Mutations in a minibinder against a DUF995 domain-containing protein

Target sequence: MKRNWTKLVLPMVLLAIPGLAVSQSTVAELTEKGGVALTKADWQELIPLRIETQWPNRQGEEELFFSADGKISGKGYHYSSRTESPAMGSWRVEDDGKVCTPKTFTTWNSSTNLCWYFLKQGDNYFAAPKLDPDSKVGKLKAMGKVPGG

Starting binder, the first reference: SSEFFNKLKGLPDEELQDVLNLILFYLKQRINKLKKKIKEGGSGEDKRAYKEAKSFFKETKAFYYEVFDDDDDDLAAFFSFDFLQDD

Backbone model:
């Protein structure tokens, strides 16, 4: 938590510091607000799936499509270089709901092989590397079943 | 390296972040290119260049986190791709 200077006389400021509502959520905090980890079945119900997210440190963003045949397609955009790359890869979901997404950004010749748990709270989706209570969660820009598909 | 980063500290935060993101982006691609070349029978010069690029990447990333990133990042860690992550 950032330094709090309200010791003097600012009780009305409590509701004016939304950082407590927005910053650094954990799995425990998300669960306390009604968040629920997606099961394998929950994940499969979302297929065919579209995910849109921003990379950390505002490096870029991506839009990915997860198809029923276990393939990933999509693209990434790197802000500083102003370049775009197609993305290609595969996905699998494990029995405990962990999703692994080895993929390559082909123009950048850059690959990742990461696994995540997904959580839903209200209309929003989140990802975390672990389901431990103190594990940090990140909010996705969009996640949902592809319309018409 | 330290002298290089000290000169960069004079930039406004937005410009500094943009420059560092660009450096890390191209270093990652260079590292990947050299790794492939070494796997296909690269020279000792290629191996030295790879080690130097990886060392500079780590140093640049450490400086990046010193200036911009801390324990309280408002958005949780990158979940799909991160040019800052080691291979």
């Amino acid at each position: 938590m950032k330094r709090n200077w309200t010791k003097l006389v600012l009780p009305m400021v409590l509701l004016a510091i939304p950082g407590l509502a927005v910053s650094q959520s954990t799995v425990a905090e998300l669960t306390e607000k009604g968040g629920v980890a997606l099961t394998k079945a929950d994940w499969q119900e979302l297929i065919p799936l579209r995910i849109e997210t921003q990379w950390p440190n505002r490096q870029g963003e991506e839009e990915l499509f997860f198809s029923a045949d276990g393939k990933i397609s999509g693209k990434g955009y790197h802000y500083s270089s102003r370049t775009e790359s197609p993305a290609m890869g595969s996905w699998r979901v494990e029995d405990d709901g962990k999703v692994c997404t080895p993929k390559t950004f082909t123009t950048w010749n850059s690959s990742t092989n990461l696994c995540w748990y997904f959580l839903k709270q209200g209309d929003n989706y989140f990802a975390a590397p672990k389901l431990d209570p103190d594990s940090k969660v990140g909010k996705l820009k969009a996640m949902g079943k592809v319309p018409g598909g | 390296s330290s002298e290089f980063f000290n000169k960069l500290k004079g930039l406004p935060d937005e410009e500094l972040q943009d420059v560092l993101n660009l450096i890390l982006f191209y270093l990652k691609q260079r590292i990947n290119k050299l790794k492939k070349k070494i796997k296909e029978g690269g020279s000792g010069e290629d191996k030295r260049a790879y080690k130097e690029a990886k060392s500079f990447f780590k140093e640049t990333k450490a400086f990046y986190y010193e200036v911009f990133d801390d324990d309280d990042d408002d958005l949780a860690a990158f979940f799909s791709f991160d040019f800052l992550q080691d291979d």

All structures and binding effects described here are predictions, and none has been measured.

1. The first mutant combines Q17N, D18E, A76P and F78L. Binder D18 hydrogen-bonds to target S80 and F78 rests on target P56, while Q17 and A76 make only glancing contact. The set is expected to hurt. P76 and L78 pack on target W116 and A127, and E18 forms a salt bridge with target R82 but loses the hydrogen bonds to target S80, perhaps a poor trade.

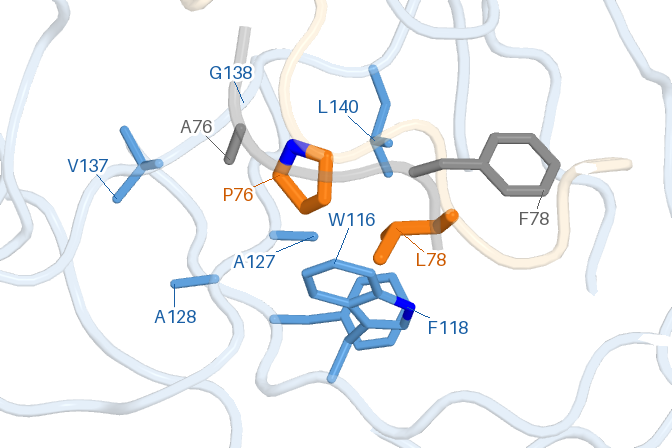
F78L and A76P near target W116, F118 and A127, with old side chains gray, new ones orange and target residues blue. Throughout, dashed lines are the polar contacts of just the one model drawn; a bond that most other predictions lack is treated as absent in the text.

2. Q17T, N21Y and Y65T alter residues that graze target N57, and F81I replaces a ring lying against target W55, F105, S110 and T112. The calculation strongly disfavors the mutant and finds no reliable pose. Branched isoleucine may fit this partly aromatic pocket badly, though the other mutations could be responsible.

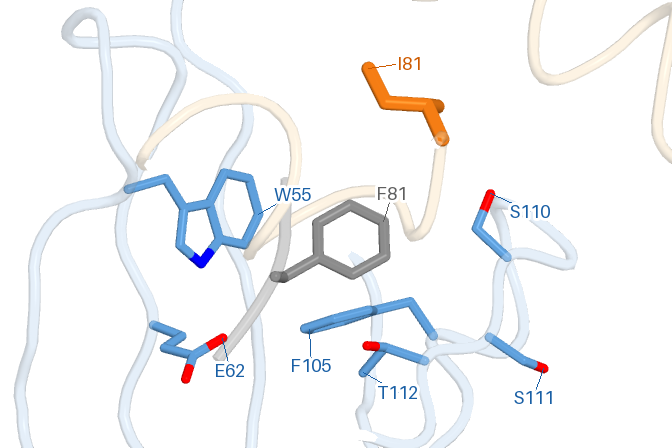
F81I with target W55, F105, S110 and T112.

3. Next come L22H, F79Y, S80W and D82Y. Binder L22 packs on target S80 and S81, and F79 on target W116 and A127; binder S80 hydrogen-bonds to target E62 and K103, and D82 to target Q59. This is a much poorer predicted binder, with no dependable placement. Three enlarged side chains so close together may crowd the interface.

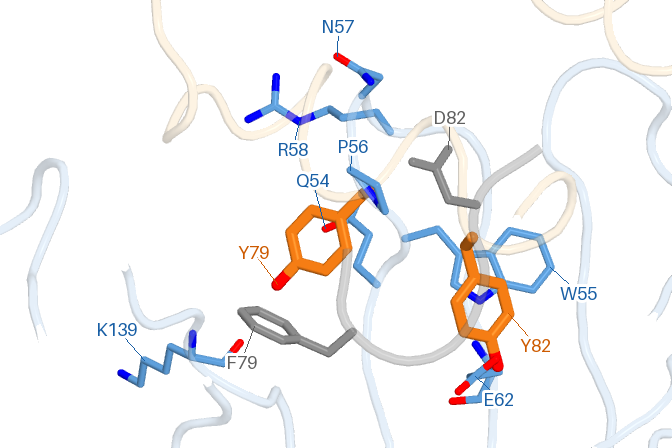
F79Y and D82Y with target W55, P56 and N57.

4. N21H, D71Q, D82W and L84H change a marginal contact, a free loop residue, and residues packed on target P56 and N57, respectively. They are expected to hurt badly. The complex is too uncertain to show which mutation is at fault.

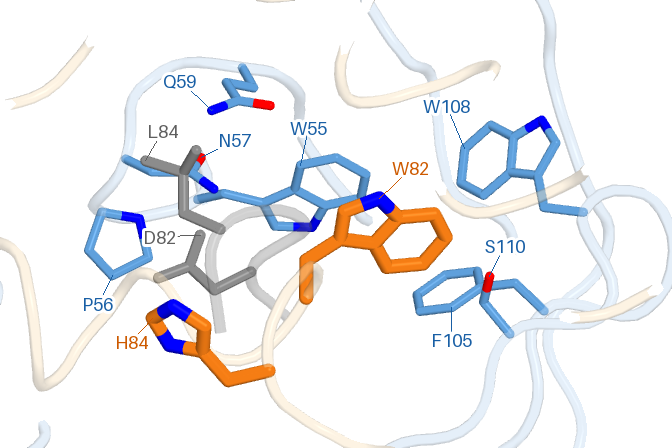
D82W and L84H with target W55, P56, N57 and Q59.

5. In the mutant N21I, F25Y, S80R and L84V, the main contacts involved are binder F25 on target H78, S81 and W108, and binder S80 on target E62 and K103. The calculation heavily disfavors it and yields no trustworthy pose. Arginine may be too long for the serine's site, or tyrosine's hydroxyl awkward to bury.

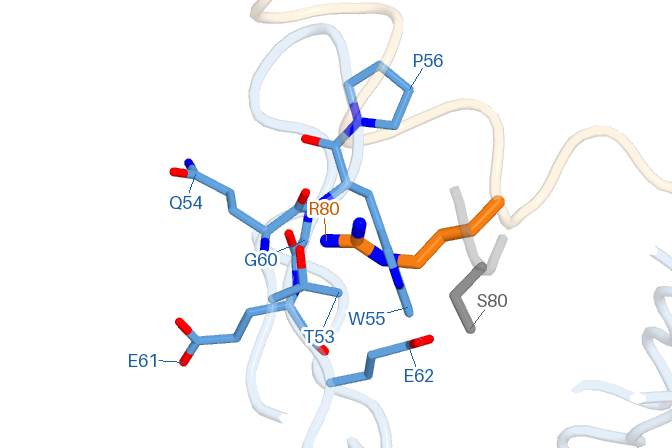
S80R with target W55, P56 and E62.

6. Q17I and N21D change lightly engaged helix residues, F78L a ring on target P56, and F83L a ring on target W55, H78 and W108. Predicted binding is much poorer. The binder shifts, and although D21 hydrogen-bonds to target H78, L83 has no steady contact and binder D18 releases target S80. Vacating the aromatic patch probably contributes.

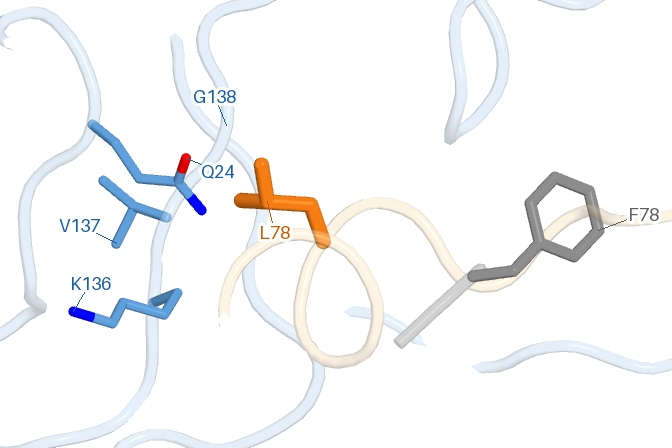
F78L with target Q24, K136, V137 and G138.

7. L22Q, D72F, A76M and S80M are tested together. Binder L22 covers target S80 and S81 and binder S80 bonds to target E62 and K103, whereas D72 and A76 touch little or nothing. A large loss is predicted, with no convincing pose. Polar glutamine may be a weak substitute for leucine's packing.

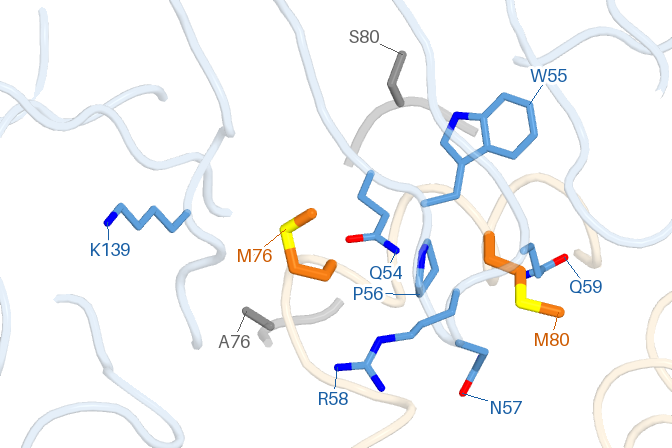
S80M and A76M with target W55, P56 and N57.

8. Q29R and F79W alter residues packed on target W108 and W116, respectively, while D73Y and D74G remove largely unengaged aspartates. The mutant is strongly disfavored by the calculation and cannot be placed reliably. Tryptophan may be too bulky at 79, and glycine may loosen the short fourth helix.

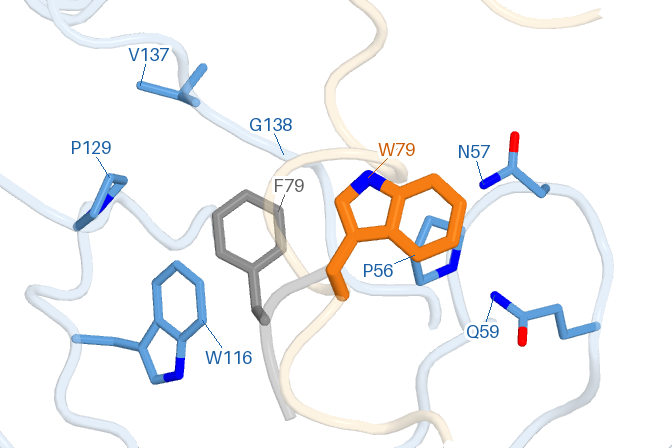
F79W with target W116, P129 and V137.

9. V67E and D70I change residues without steady contacts, F83L the ring on target W55, H78 and W108, and L84Y a leucine on target N57. The result is a better predicted binder, and all four mutations enter the reference. In a shifted pose, L83 keeps the ring's partners, I70 packs on target N57, and Y84 packs on target Q59 and hydrogen-bonds to target H78. Binder E14 also gains a salt bridge with target R58. Compared with mutant 6, leucine at 83 seems to work when its surroundings keep it on the patch.

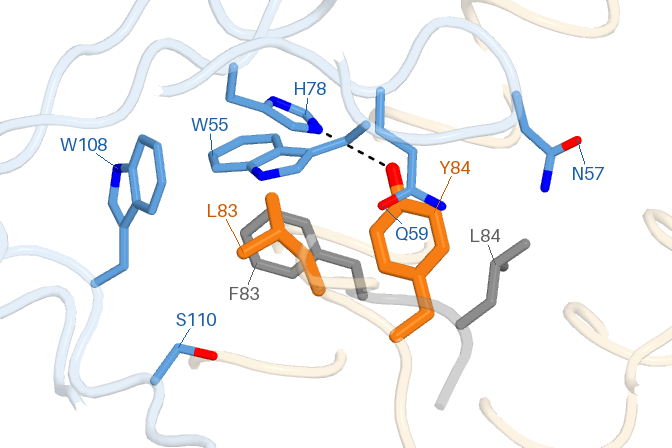
F83L and L84Y with target W55, Q59, H78 and W108.

10. Y26Q and Q29K now affect slight contacts, L75H a leucine on target P56, and F81A the ring against target W55 and F105. The combination is expected to hurt greatly, and no credible pose emerges. Alanine probably leaves that pocket underfilled.

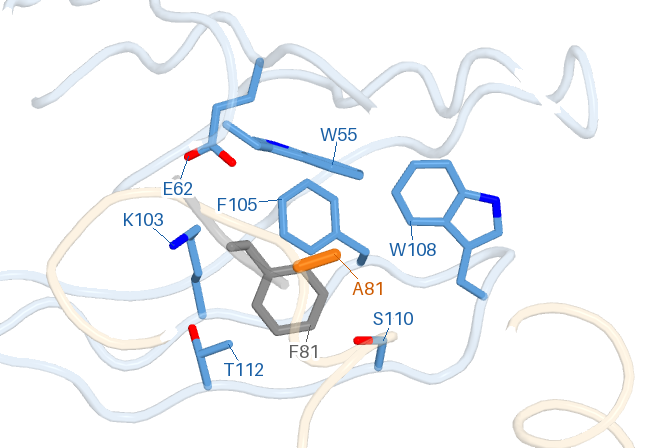
F81A with target W55, F105, S110 and T112.

11. This mutant carries Q17T, N32Y, L75E and S80M. Binder Q17 hydrogen-bonds to target R58 and N32 to the backbone of target N109; binder L75 and S80 pack on target P56 and W55, respectively. The calculation disfavors it. As the pose moves, M80 reaches target W116 and A127, but T17 and Y32 only pack and E75 disengages. The lost hydrogen bonds and nonpolar contact plausibly outweigh the gain.

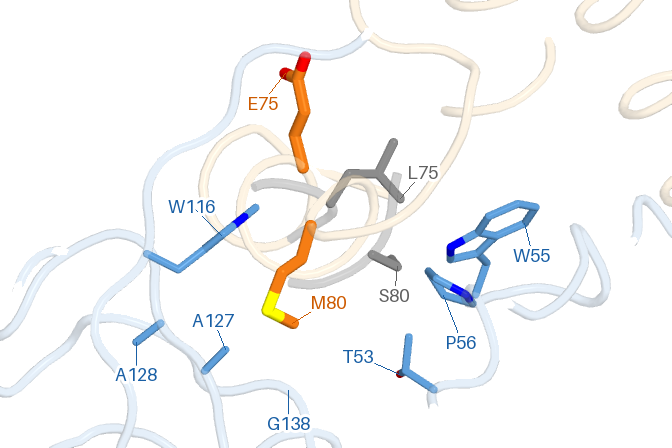
S80M and L75E with target W55, P56, W116 and A127.

12. A77V, F79G, Y84G and Q85L follow. Binder A77 lies on target K136 and V137, F79 fills a hydrophobic patch including target I51, L64 and W116, Y84 bonds to target H78, and Q85 is peripheral. Predicted binding is about unchanged, so the reference stays. G84 and L85 make no steady contact, but the binder shifts, G79 forms a backbone hydrogen bond with target W55, and F78 moves onto target I51 and L64. The neighboring ring apparently compensates.

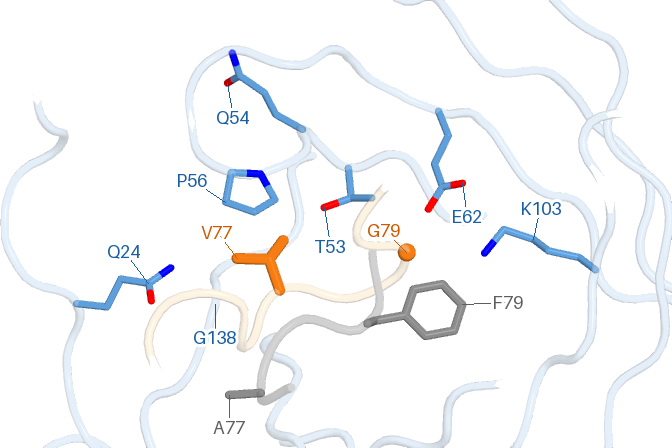
F79G and A77V with target T53, Q54, P56 and G138.

13. N32A removes the side chain bonded to target N109, D74Q a salt bridge with target K136, and F78E and F81R the rings on target P56 and W55, respectively. The mutant is a far poorer predicted binder with no reliable pose. Burying charges against these nonpolar surfaces is probably costly.

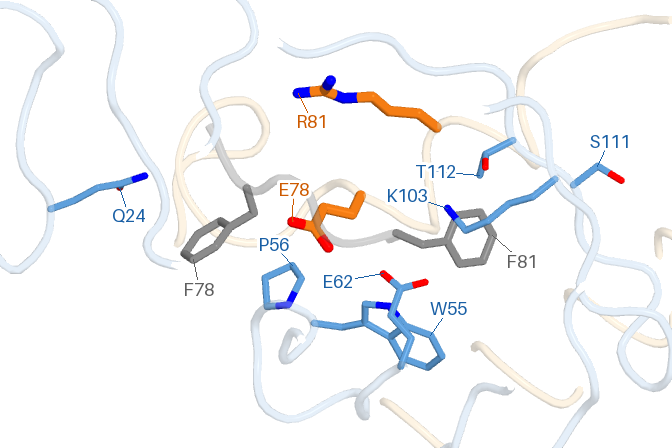
F81R and F78E with target W55, P56 and T112.

14. Q17R, D74E, L75V and L83Y alter residues that contact target R58, K136, P56 and the W55/H78/W108 patch, in that order. They are expected to hurt. E74 and V75 keep their partners, but R17 brings positive charge close to target R58, Y83 leaves the patch, and binder Y84 loses its bond to target H78. Repulsion and lost packing are likely causes.

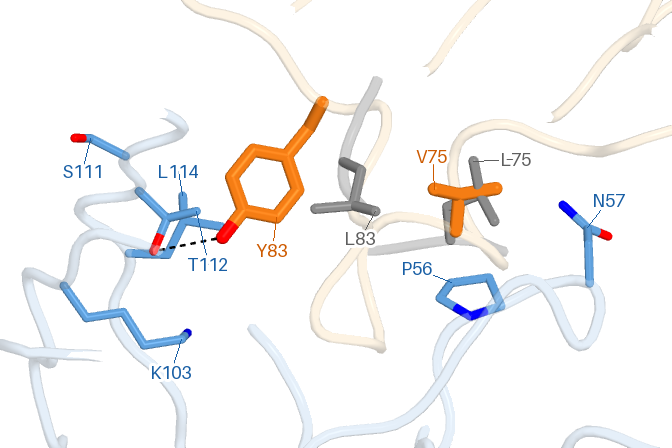
L83Y and L75V with target P56, N57 and T112.

15. A77V, F79G and Q85L return with R30E, at a position without steady contact. The residues replaced at 77 and 79 again lie on target V137 and W116, respectively. The calculation shows no clear preference, and the reference is kept. G79 again bonds to target W55 and binder F78 moves onto target I51, supporting the idea of compensation.

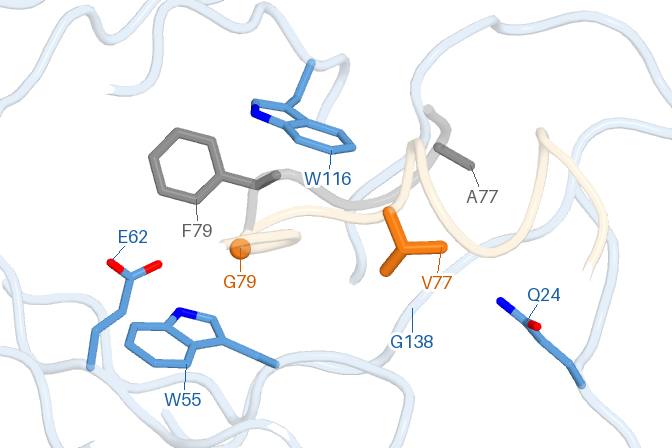
F79G and A77V with target W55, W116 and G138.

16. F25E replaces the ring on target H78, S81 and W108, alongside Y26W near target S81, A77V on target K136 and V137, and Y84M at target Q59 and H78. Predicted binding is much poorer, and the pose is undetermined. Mutants 12 and 15 tolerate A77V, and mutant 12 the loss of Y84, making the charge at 25 a leading suspect.

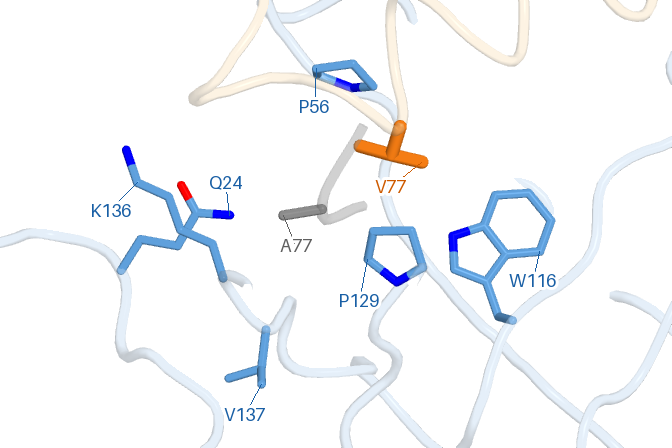
A77V with target W116, K136 and V137.

17. A53T and D73E lie away from the contacts, F81P replaces the ring on target W55 and F105, and D82F removes a hydrogen bond to target Q59. The calculation favors this mutant, which becomes the reference with all four mutations. The pose shifts: P81 retains target W55 and F105 and makes a backbone hydrogen bond to target S110, while F82 takes over the target W55/H78/W108 patch. Proline may shape the loop to present the new ring, although neither mutation is tested alone.

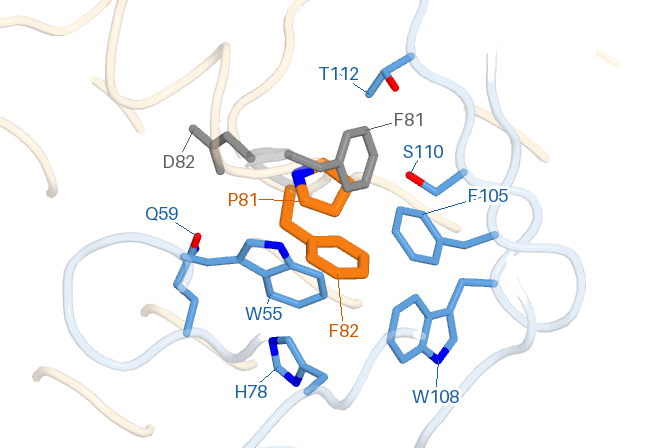
F81P and D82F with target W55, H78, F105 and W108.

18. D18E, K28N, Y64G and P81L are combined. Binder D18 hydrogen-bonds to target S80, K28 brushes target S110, Y64 engages target N57 and Q59, and P81 sits on target W55 and F105. The set is expected to hurt severely. The binder moves, G64 and L81 lose steady contact, and E18 loses the hydrogen bond. Removing the tyrosine and the proline's constraint may unseat two regions at once.

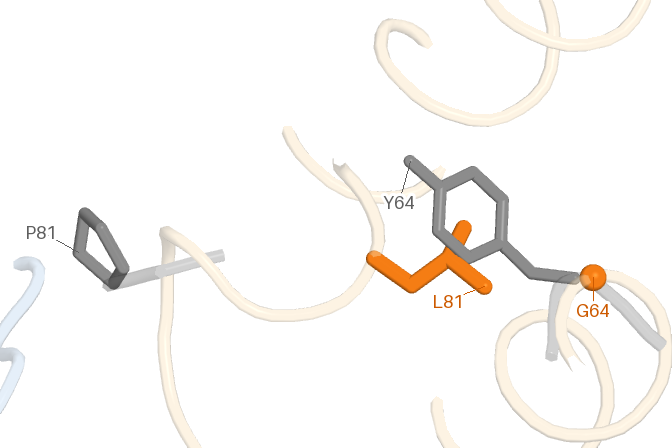
Close-up of P81L and Y64G.

The best design is mutant 17, a far better predicted binder than the start, with a confidently modelled interface. It carries A53T, V67E, D70I, D73E, F81P, D82F, F83L and L84Y.

Final binder: SSEFFNKLKGLPDEELQDVLNLILFYLKQRINKLKKKIKEGGSGEDKRAYKETKSFFKETKAFYYEEFDIDDEDLAAFFSPFLYQDD

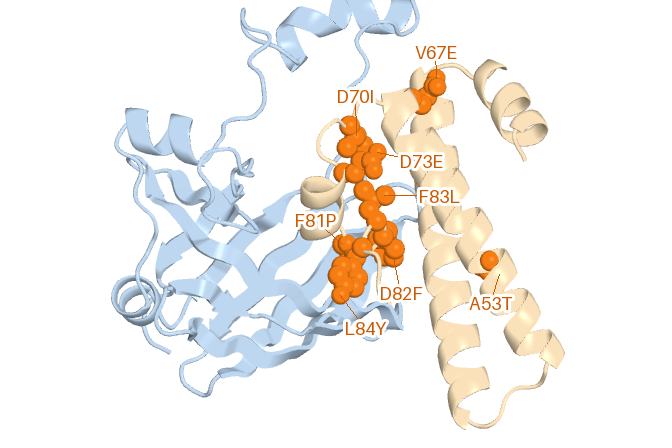
The final complex, with the target pale blue, the binder pale orange and the mutated side chains as orange spheres.

The predictions favor nonpolar cover of the target's aromatic surface. Binder F25 and F82 share target H78 and W108, P81 and F82 meet target W55, and F78 and F79 lie on target W116, although F79 can be spared where F78 moves in. Binder Y84 packs along target S111, T112 and L114, and L22 on target S80 and S81.

Around this core, the calculation favors hydrogen-bonding side chains: binder Q17, N21 and Y64 at target N57, D18 at target S80, and N32 at target N109. A small serine suits binder position 80, and binder E67 pairs with target K2.

The predictions disfavor charges at binder positions 25, 78 and 81, positive charge beside target R58, and larger residues at binder position 80. At binder positions 79 and 82, phenylalanine appears in the best design, whereas tyrosine and tryptophan appear only in much poorer predicted binders. Because every mutant carries several changes, these preferences remain inferences.